Nanobody variants against a bacterial DUF2971 protein

The target was a bacterial DUF2971 domain-containing protein. Its site spanned helices, strands and loops, combining aromatic and aliphatic side chains with many acidic residues and some arginines.

Target sequence: MRLYHFTSQKYGLLALKQRRLKIARINELNDPFEFLGWNLRDKRVRAFMRNWKNERDREFGIVCFSRKWSHPMLWGHYAEKHHGMAIGFDVPDGNDTYHPVKYRRARLPAPSDREIISADVDDLLLTKFTAWRYESEYRCFSRLADSIHEGNLYFEAFTDELKPVEVIVGDRSTITRADLAEALGDALTHVTSYKARPAFGSFNVVRNKNDTLWR

Starting nanobody (VHH): EVKLVESGGGLVQPGGSLRLSCAASGFRVFSFSMAWYRQTPGKQRDLVADIKRSGSTDYGDSVKGRFTISRDNTKNTVYLQMNSLKPEDTAVYYCTARGLAFGRFLLEVESWGQGTQVTVSS

Computed backbone of the complex, before any changes:
Amino acid sequence: MRLYHFTSQKYGLLALKQRRLKIARINELNDPFEFLGWNLRDKRVRAFMRNWKNERDREFGIVCFSRKWSHPMLWGHYAEKHHGMAIGFDVPDGNDTYHPVKYRRARLPAPSDREIISADVDDLLLTKFTAWRYESEYRCFSRLADSIHEGNLYFEAFTDELKPVEVIVGDRSTITRADLAEALGDALTHVTSYKARPAFGSFNVVRNKNDTLWR
Amino acid sequence: EVKLVESGGGLVQPGGSLRLSCAASGFRVFSFSMAWYRQTPGKQRDLVADIKRSGSTDYGDSVKGRFTISRDNTKNTVYLQMNSLKPEDTAVYYCTARGLAFGRFLLEVESWGQGTQVTVSS
């Protein structure tokens, strides 16, 4: 299947040149309801979740993807207000590494009559409020100790199981064909690239089929 | 769920070569950090080689330039090519995997195979 990673102009070019994606720390996620998907009436559940979230932020992070790229809010929120890019990756079918997010209107019932176990938390890691449903999000969870570490940042390398195949440059981007070609280098010459634009008749982002408008 | 099976050990003369295999099931070898350790009787296990998810490799000082770790996505297998073998390379060799297991997200997973014997002698 194909998954899209949205990023800024600068970090997108760096990701392609260095052949890696930045890992988001648990505490860097932009939804205040991230990992708070349980009903929190029980203070023991609240205390467990606070401690769990803070401890796990030190141990793993998340790389977020979308199944789709045409929704304008993806570009507004995650691609530097349409100045950035979407990078398309082919990932294996039937994989156990890339997990779809489930979207809910209400919080999940939390275990209140028994000990909380590891399996109970897996649903939280993949639950978002339904207002974010337009993302069609997939998550990859990465162990920070095994990741590329530079300063306070962590990265997932491109591999045969995270292979870039498509780059979509935002409508407002200043990225040139030459800039992109330099970032791709000799290793990524197979990547298809094109510029996006707002559709003329809908609230979608589409390919600009006039390639002469992208220098 | 996570399972590692080593093979390819045996008796070899000094200066000879062997290729160890570690067949993995229940996970993809490219999703985990993979390593080879070795142990002689009465001693602790020593790192021989590792390969991270990125493909970056490290080797123990005594095996640098002689041993090569690699992985095959199609066969879901990790290899240790051992060249210029010495009597001090005699040990049980273990394959290991470390990563995040699906459905066990709270805990890091470290899995070990049962080991394969390598004996280097005249």

All structures and binding changes here were predicted by a computational model rather than observed in experiments. Numbering ran sequentially along each chain, not by an antibody scheme. Each mutant was made from and compared with the current lead, initially the starting nanobody.

1. K52T and E108R replaced the binder's Lys52 in CDR2, which grazed target Asp146, and Glu108 in CDR3, which formed a salt bridge with target Arg143. Predicted binding was weaker. No reliable pose emerged, but turning an attraction to Arg143 into a repulsion was a plausible cause, with the role of K52T unresolved.

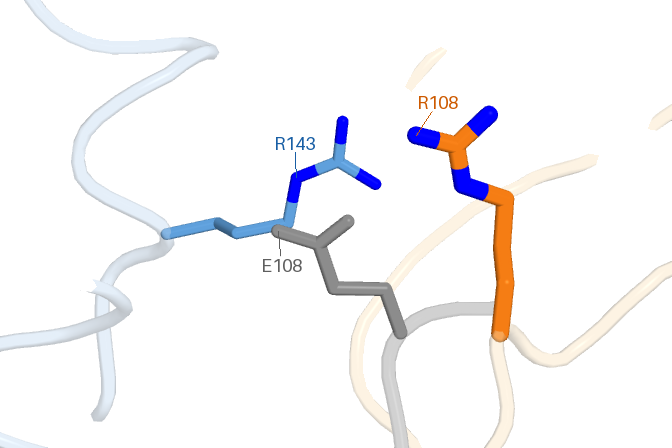
E108R beside target Arg143, with the old side chain in gray, the new one in orange and the target in blue. These views use one predicted model apiece and draw its polar contacts as dashes; the text follows the consensus of the predictions, so the two can differ.

2. L100E, F102N and L106E made CDR3 more polar. Binder Leu100 had rested against target Phe60, Phe141, Ser142 and Arg143, Phe102 against target His99, and Leu106 against target Trp52. The mutant underperformed in silico and could not be placed confidently. Pressing carboxylates against aromatic surface probably cost too much in lost hydration.

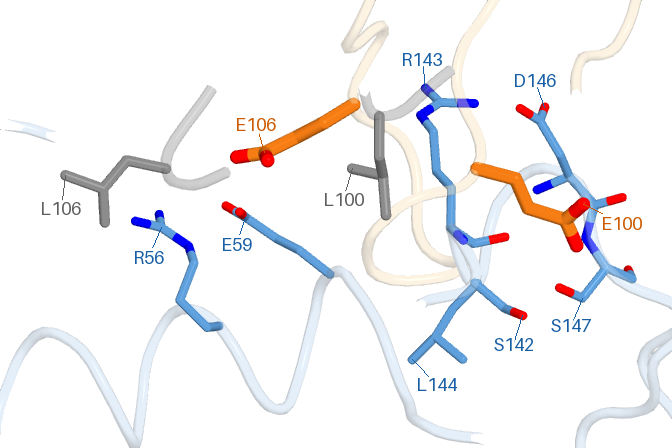
L106E and L100E laid onto the earlier design's pose, near target Arg56, Glu59, Arg143 and Asp146.

3. S31Y and G103N enlarged the binder's Ser31 in CDR1, which hydrogen-bonded to target Thr97, and Gly103 in CDR3, which brushed target Ala119 and Asp122. The result was a predicted loss. Without a dependable structure, crowding at either small residue remained only a guess.

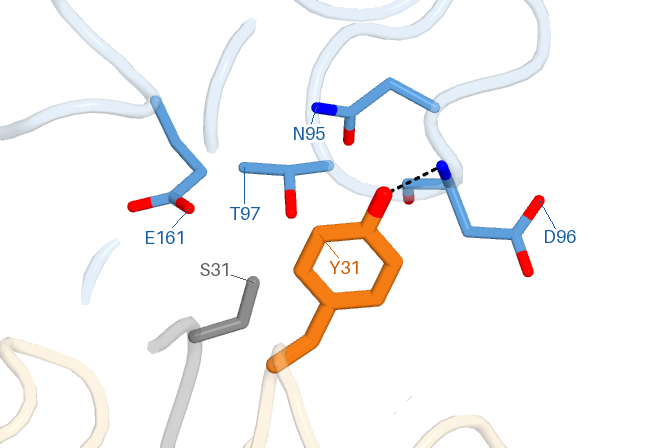
S31Y with target Asn95, Asp96, Thr97 and Glu161.

4. R28G, F30N and S33Y all fell in CDR1. Binder Arg28 had leaned on target Pro92 and paired with target Glu161, Phe30 had touched that same glutamate, and Ser33 had hydrogen-bonded to target Asp146. Predicted binding weakened, and the pose was uncertain. Removing a positive charge from an acidic region may have contributed, though none of the changes was isolated.

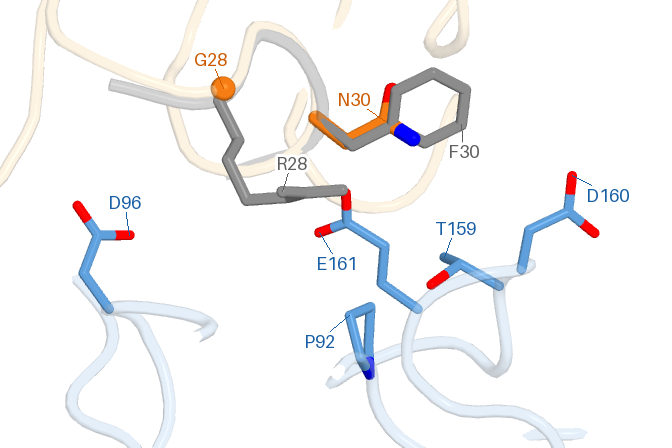
R28G and F30N with target Pro92, Asp96, Asp160 and Glu161.

5. R53T removed a CDR2 arginine that formed a salt bridge with target Glu156, while L100Y replaced the leucine lying against target Phe60 and Phe141 through Arg143. This pair underperformed in silico. No trustworthy pose was available to distinguish between a lost charge pair and a poorly fitting tyrosine.

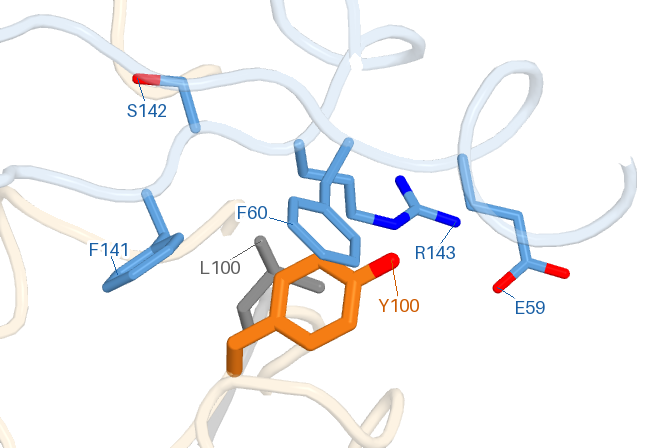
L100Y with target Phe60, Phe141, Ser142 and Arg143.

6. R28T, L100F and F102P changed the binder's contacts with target Pro92 and Glu161, the Phe60/Phe141 patch, and His99, respectively. Predicted binding was about level, so the current lead stayed. Binder Thr28 only grazed target Glu161, Phe100 kept target Phe141 and Arg143, and Pro102 brushed target Asp96. Meanwhile, binder Phe105 gained packing against target His99 and Leu126, perhaps offsetting the lost contacts.

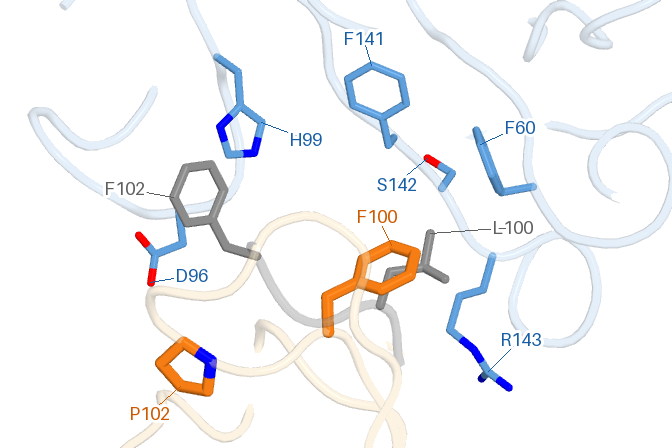
L100F and F102P with target Phe60, Asp96, His99, Phe141 and Arg143.

7. F30G and F102P removed the binder rings resting on target Glu161 and His99, respectively. Predicted binding was stronger, and this mutant became the current lead. Both new residues made only faint contact, and binder Ser31 lost its hydrogen bond to target Thr97. However, binder Phe105 again picked up target His99 and Leu126, and binder Glu108 reached target Phe60. The recurring Phe105 contacts suggested that proline repositioned CDR3, although the gain could not be assigned to either change alone.

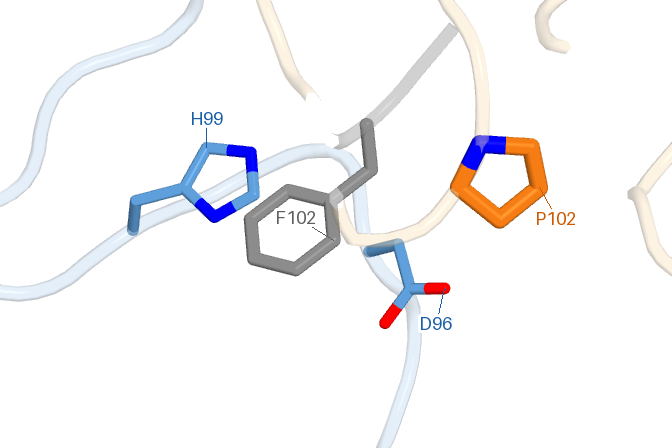
F102P with target Asp96 and His99.

8. S31G, F105P and L106Y altered CDR1 and CDR3. Binder Ser31 had skimmed target Thr97 and Glu161; Phe105 had covered target His99, Asp122, Leu125, Leu126 and Phe141; and Leu106 had met target Trp52, Phe60, Leu125 and Phe141. A large predicted gain made this the current lead. Binder Gly31 grazed target Glu161, Pro105 kept all the phenylalanine's partners except His99, and Tyr106 packed only against target Phe60. A backbone-to-backbone hydrogen bond appeared between binder Gly103 and target Asp96, suggesting that a better-seated loop outweighed the reduced side-chain contact.

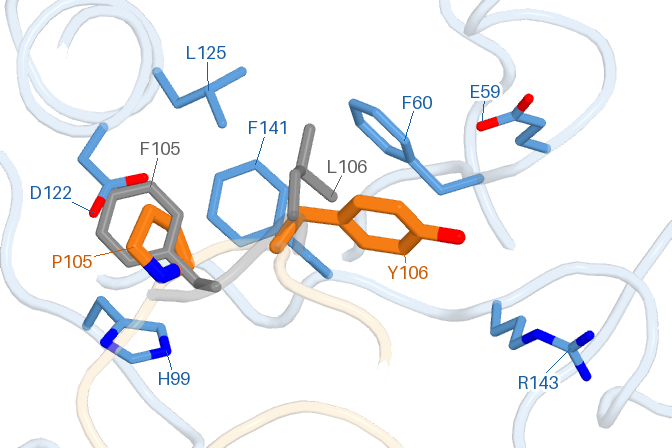
F105P and L106Y with target Phe60, His99, Asp122, Leu125 and Phe141.

9. G31P, R98Q and E108D replaced binder Gly31, lightly touching target Glu161; Arg98 in CDR3, lightly touching target Arg143 and Asp146; and Glu108, paired with target Arg143 but close to target Glu59. Predicted binding was far weaker. Binder Pro31 made little contact, Gln98 packed against target Arg143, and Asp108 preserved the salt bridge. The bond from binder Gly103 to target Asp96 vanished, however, hinting at a shifted loop.

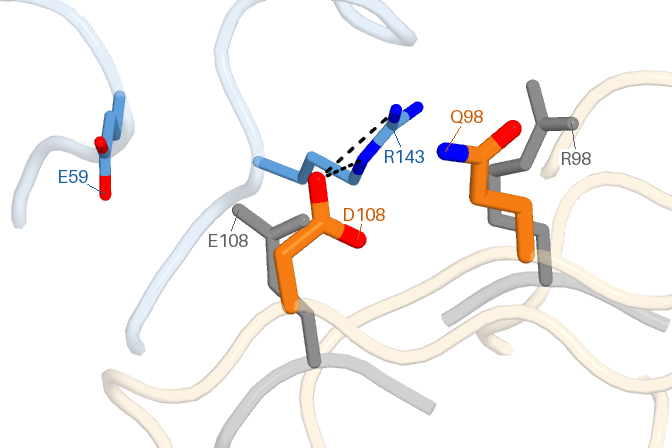
E108D and R98Q with target Glu59 and Arg143.

10. R28Y, R53Y and P102H put an aromatic residue into each CDR. Binder Arg28 had by then engaged target Pro92, Asp96, Thr97 and Glu161, while Arg53 paired with target Glu156 and Pro102 rested on target Asp96. A large predicted loss followed, with no reliable pose. Stripping both arginines from their acidic partners was a likely factor, and losing the proline may have loosened CDR3.

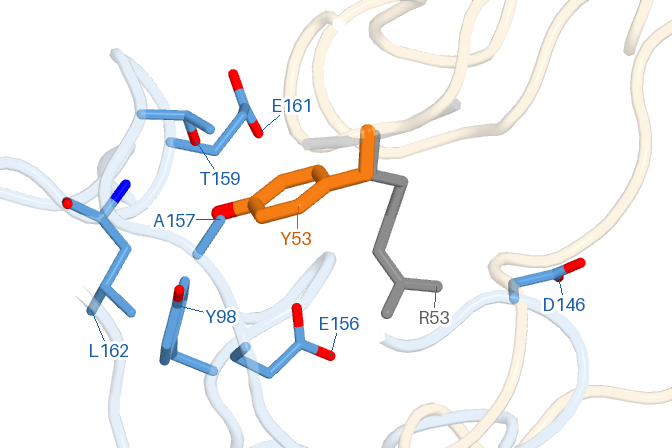
R53Y laid onto the earlier design's pose, near target Asp146, Glu156, Ala157 and Glu161.

11. R98A and R104S shortened two CDR3 arginines. Binder Arg98 had only skimmed target Arg143 and Asp146, whereas Arg104 had a salt bridge with target Asp122, packing against target Ala119 and a backbone hydrogen bond to target His99. The mutant underperformed badly in silico. Binder Ala98 remained marginal, Ser104 offered just a hydrogen bond to target Asp122, and Gly103 lost its bond to target Asp96. The contacts pointed more toward R104S, though removing either charge could have mattered on this acidic surface.

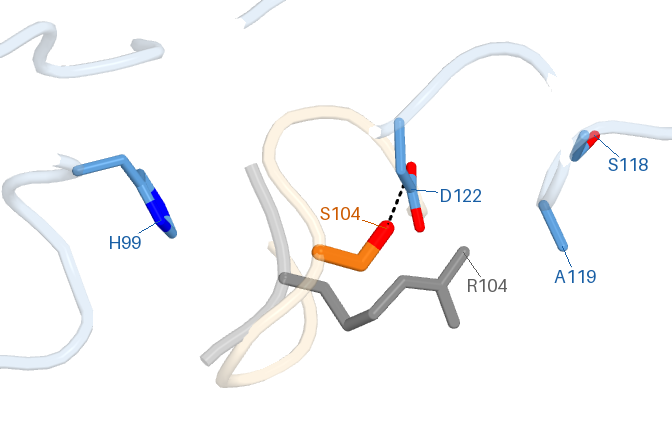
R104S with target His99, Ser118, Ala119 and Asp122.

12. P105L and E108P replaced binder Pro105, seated against target Asp122, Leu125, Leu126 and Phe141, and binder Glu108, the partner of target Arg143. Predicted binding was weaker. Leu105 merely brushed target Asp122, Pro108 made no lasting contact, and binder residues 102 to 104 lost contacts with target Asp96 and Ala119. Moving the proline probably disturbed CDR3 more than new hydrogen bonds from binder Arg28, Gly31 and Arg53 could repay.

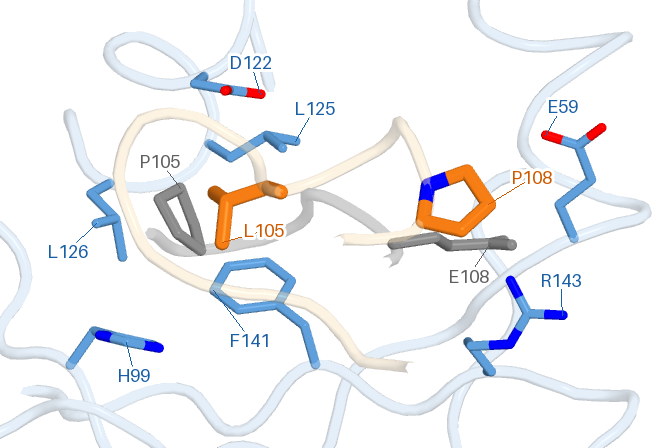
P105L and E108P with target Asp122, Leu125, Leu126, Phe141 and Arg143.

13. S33V and Y106I replaced binder Ser33, just touching target Asp146, and binder Tyr106, lying against target Phe60. This mutant outperformed the current lead in silico and took its place. Val33 packed against target Asp146, and Ile106 reached target Arg56, Phe60, Leu125 and Phe141. Binder Arg98 also gained a salt bridge with target Asp146, while binder Glu108 no longer sat near the like-charged target Glu59. Both closer nonpolar packing and better charge placement plausibly helped.

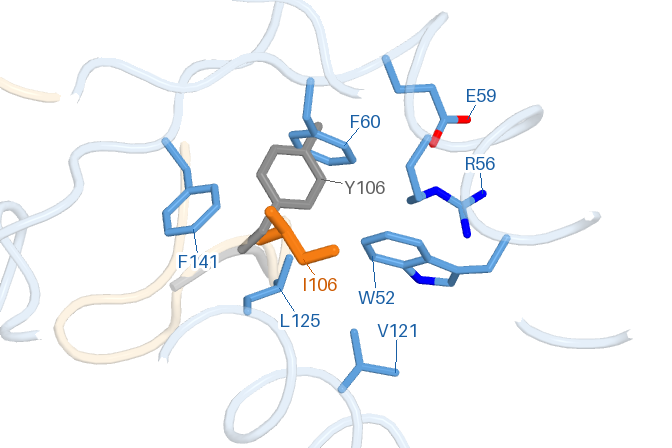
Y106I with target Trp52, Arg56, Phe60, Leu125 and Phe141.

14. R28H and V33N changed binder Arg28, whose contacts included salt bridges with target Asp96 and Glu161 and a hydrogen bond to target Thr97, and binder Val33, resting on target Asp146. The predicted loss was large. His28 packed only against target Asn95, and binder Ser54 lost contact with target Ile148. Since Asn33 still met Asp146 and added a hydrogen bond, the missing arginine network seemed the likelier cause.

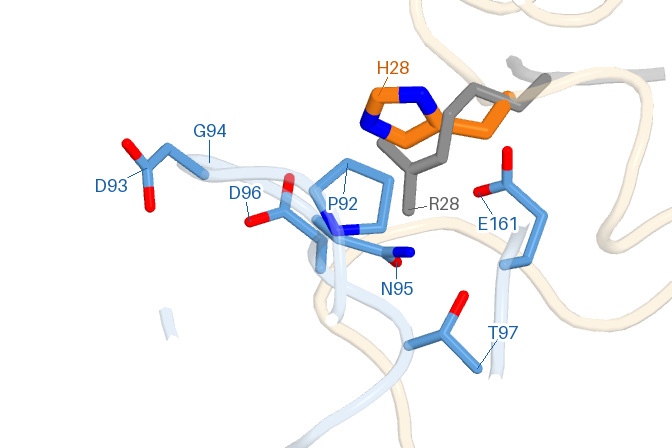
R28H with target Pro92, Asn95, Asp96, Thr97 and Glu161.

15. R28I and G103H replaced the same arginine, bridging target Asp96 and Glu161, and the glycine whose backbone bonded to that of Asp96. Predicted binding came out weaker. Binder Ile28 merely packed against target Glu161, and His103 grazed target Asp96 and His99. Binder Leu100 gained target Ser142, but Arg104 lost a hydrogen bond to target Ser118. Losing both the salt bridges and the backbone bond probably loosened the hold on the target's acidic loops.

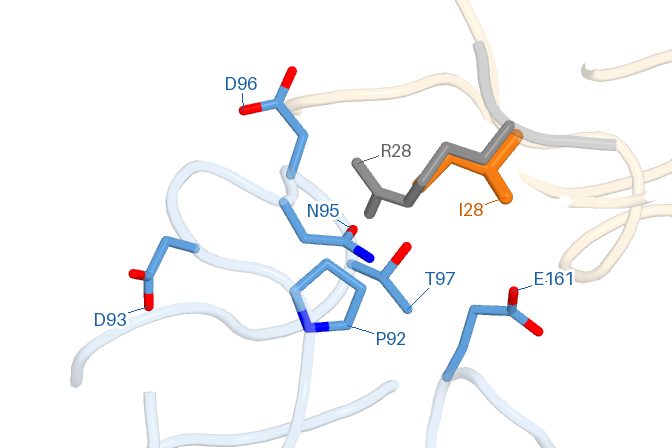
R28I with target Pro92, Asp96, Thr97 and Glu161.

Mutant 13 ranked best overall, with a confidently modelled interface and far stronger predicted binding than the start. Relative to the start, it carried F30G, S31G, S33V, F102P, F105P and L106I.

Its sequence: EVKLVESGGGLVQPGGSLRLSCAASGFRVGGFVMAWYRQTPGKQRDLVADIKRSGSTDYGDSVKGRFTISRDNTKNTVYLQMNSLKPEDTAVYYCTARGLAPGRPILEVESWGQGTQVTVSS

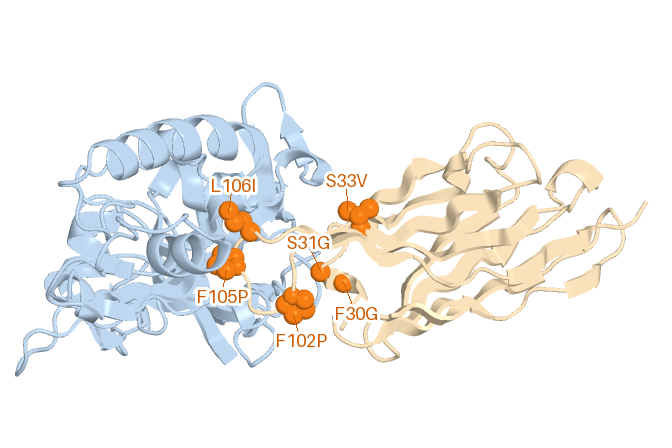
The whole final complex, with the target in pale blue, the binder in pale orange and side chains differing from the start as orange spheres.

For this target, the predictions favored compact nonpolar side chains in CDR3, with binder Leu100, Pro105 and Ile106 covering the patch around target Phe60, Leu125, Leu126 and Phe141. They also favored binder Pro102 and Gly103 against target Asp96, with the backbone hydrogen bond intact. In CDR1, the preferred combination had glycines at 30 and 31 and a valine at 33, though every change was tested alongside others.

Around that core, the predictions favored matched charges: binder Arg28 with target Asp96 and Glu161, Arg53 with target Glu156, Arg98 with target Asp146, Arg104 with target Asp122, and Glu108 with target Arg143. They disfavored combinations that put acids on the nonpolar patch, placed an arginine at binder position 108, enlarged Gly103 or replaced the CDR3 prolines. Removing the binder's interface arginines also accompanied predicted losses, except in the mutant containing R28T, which broke even while that arginine had fewer partners.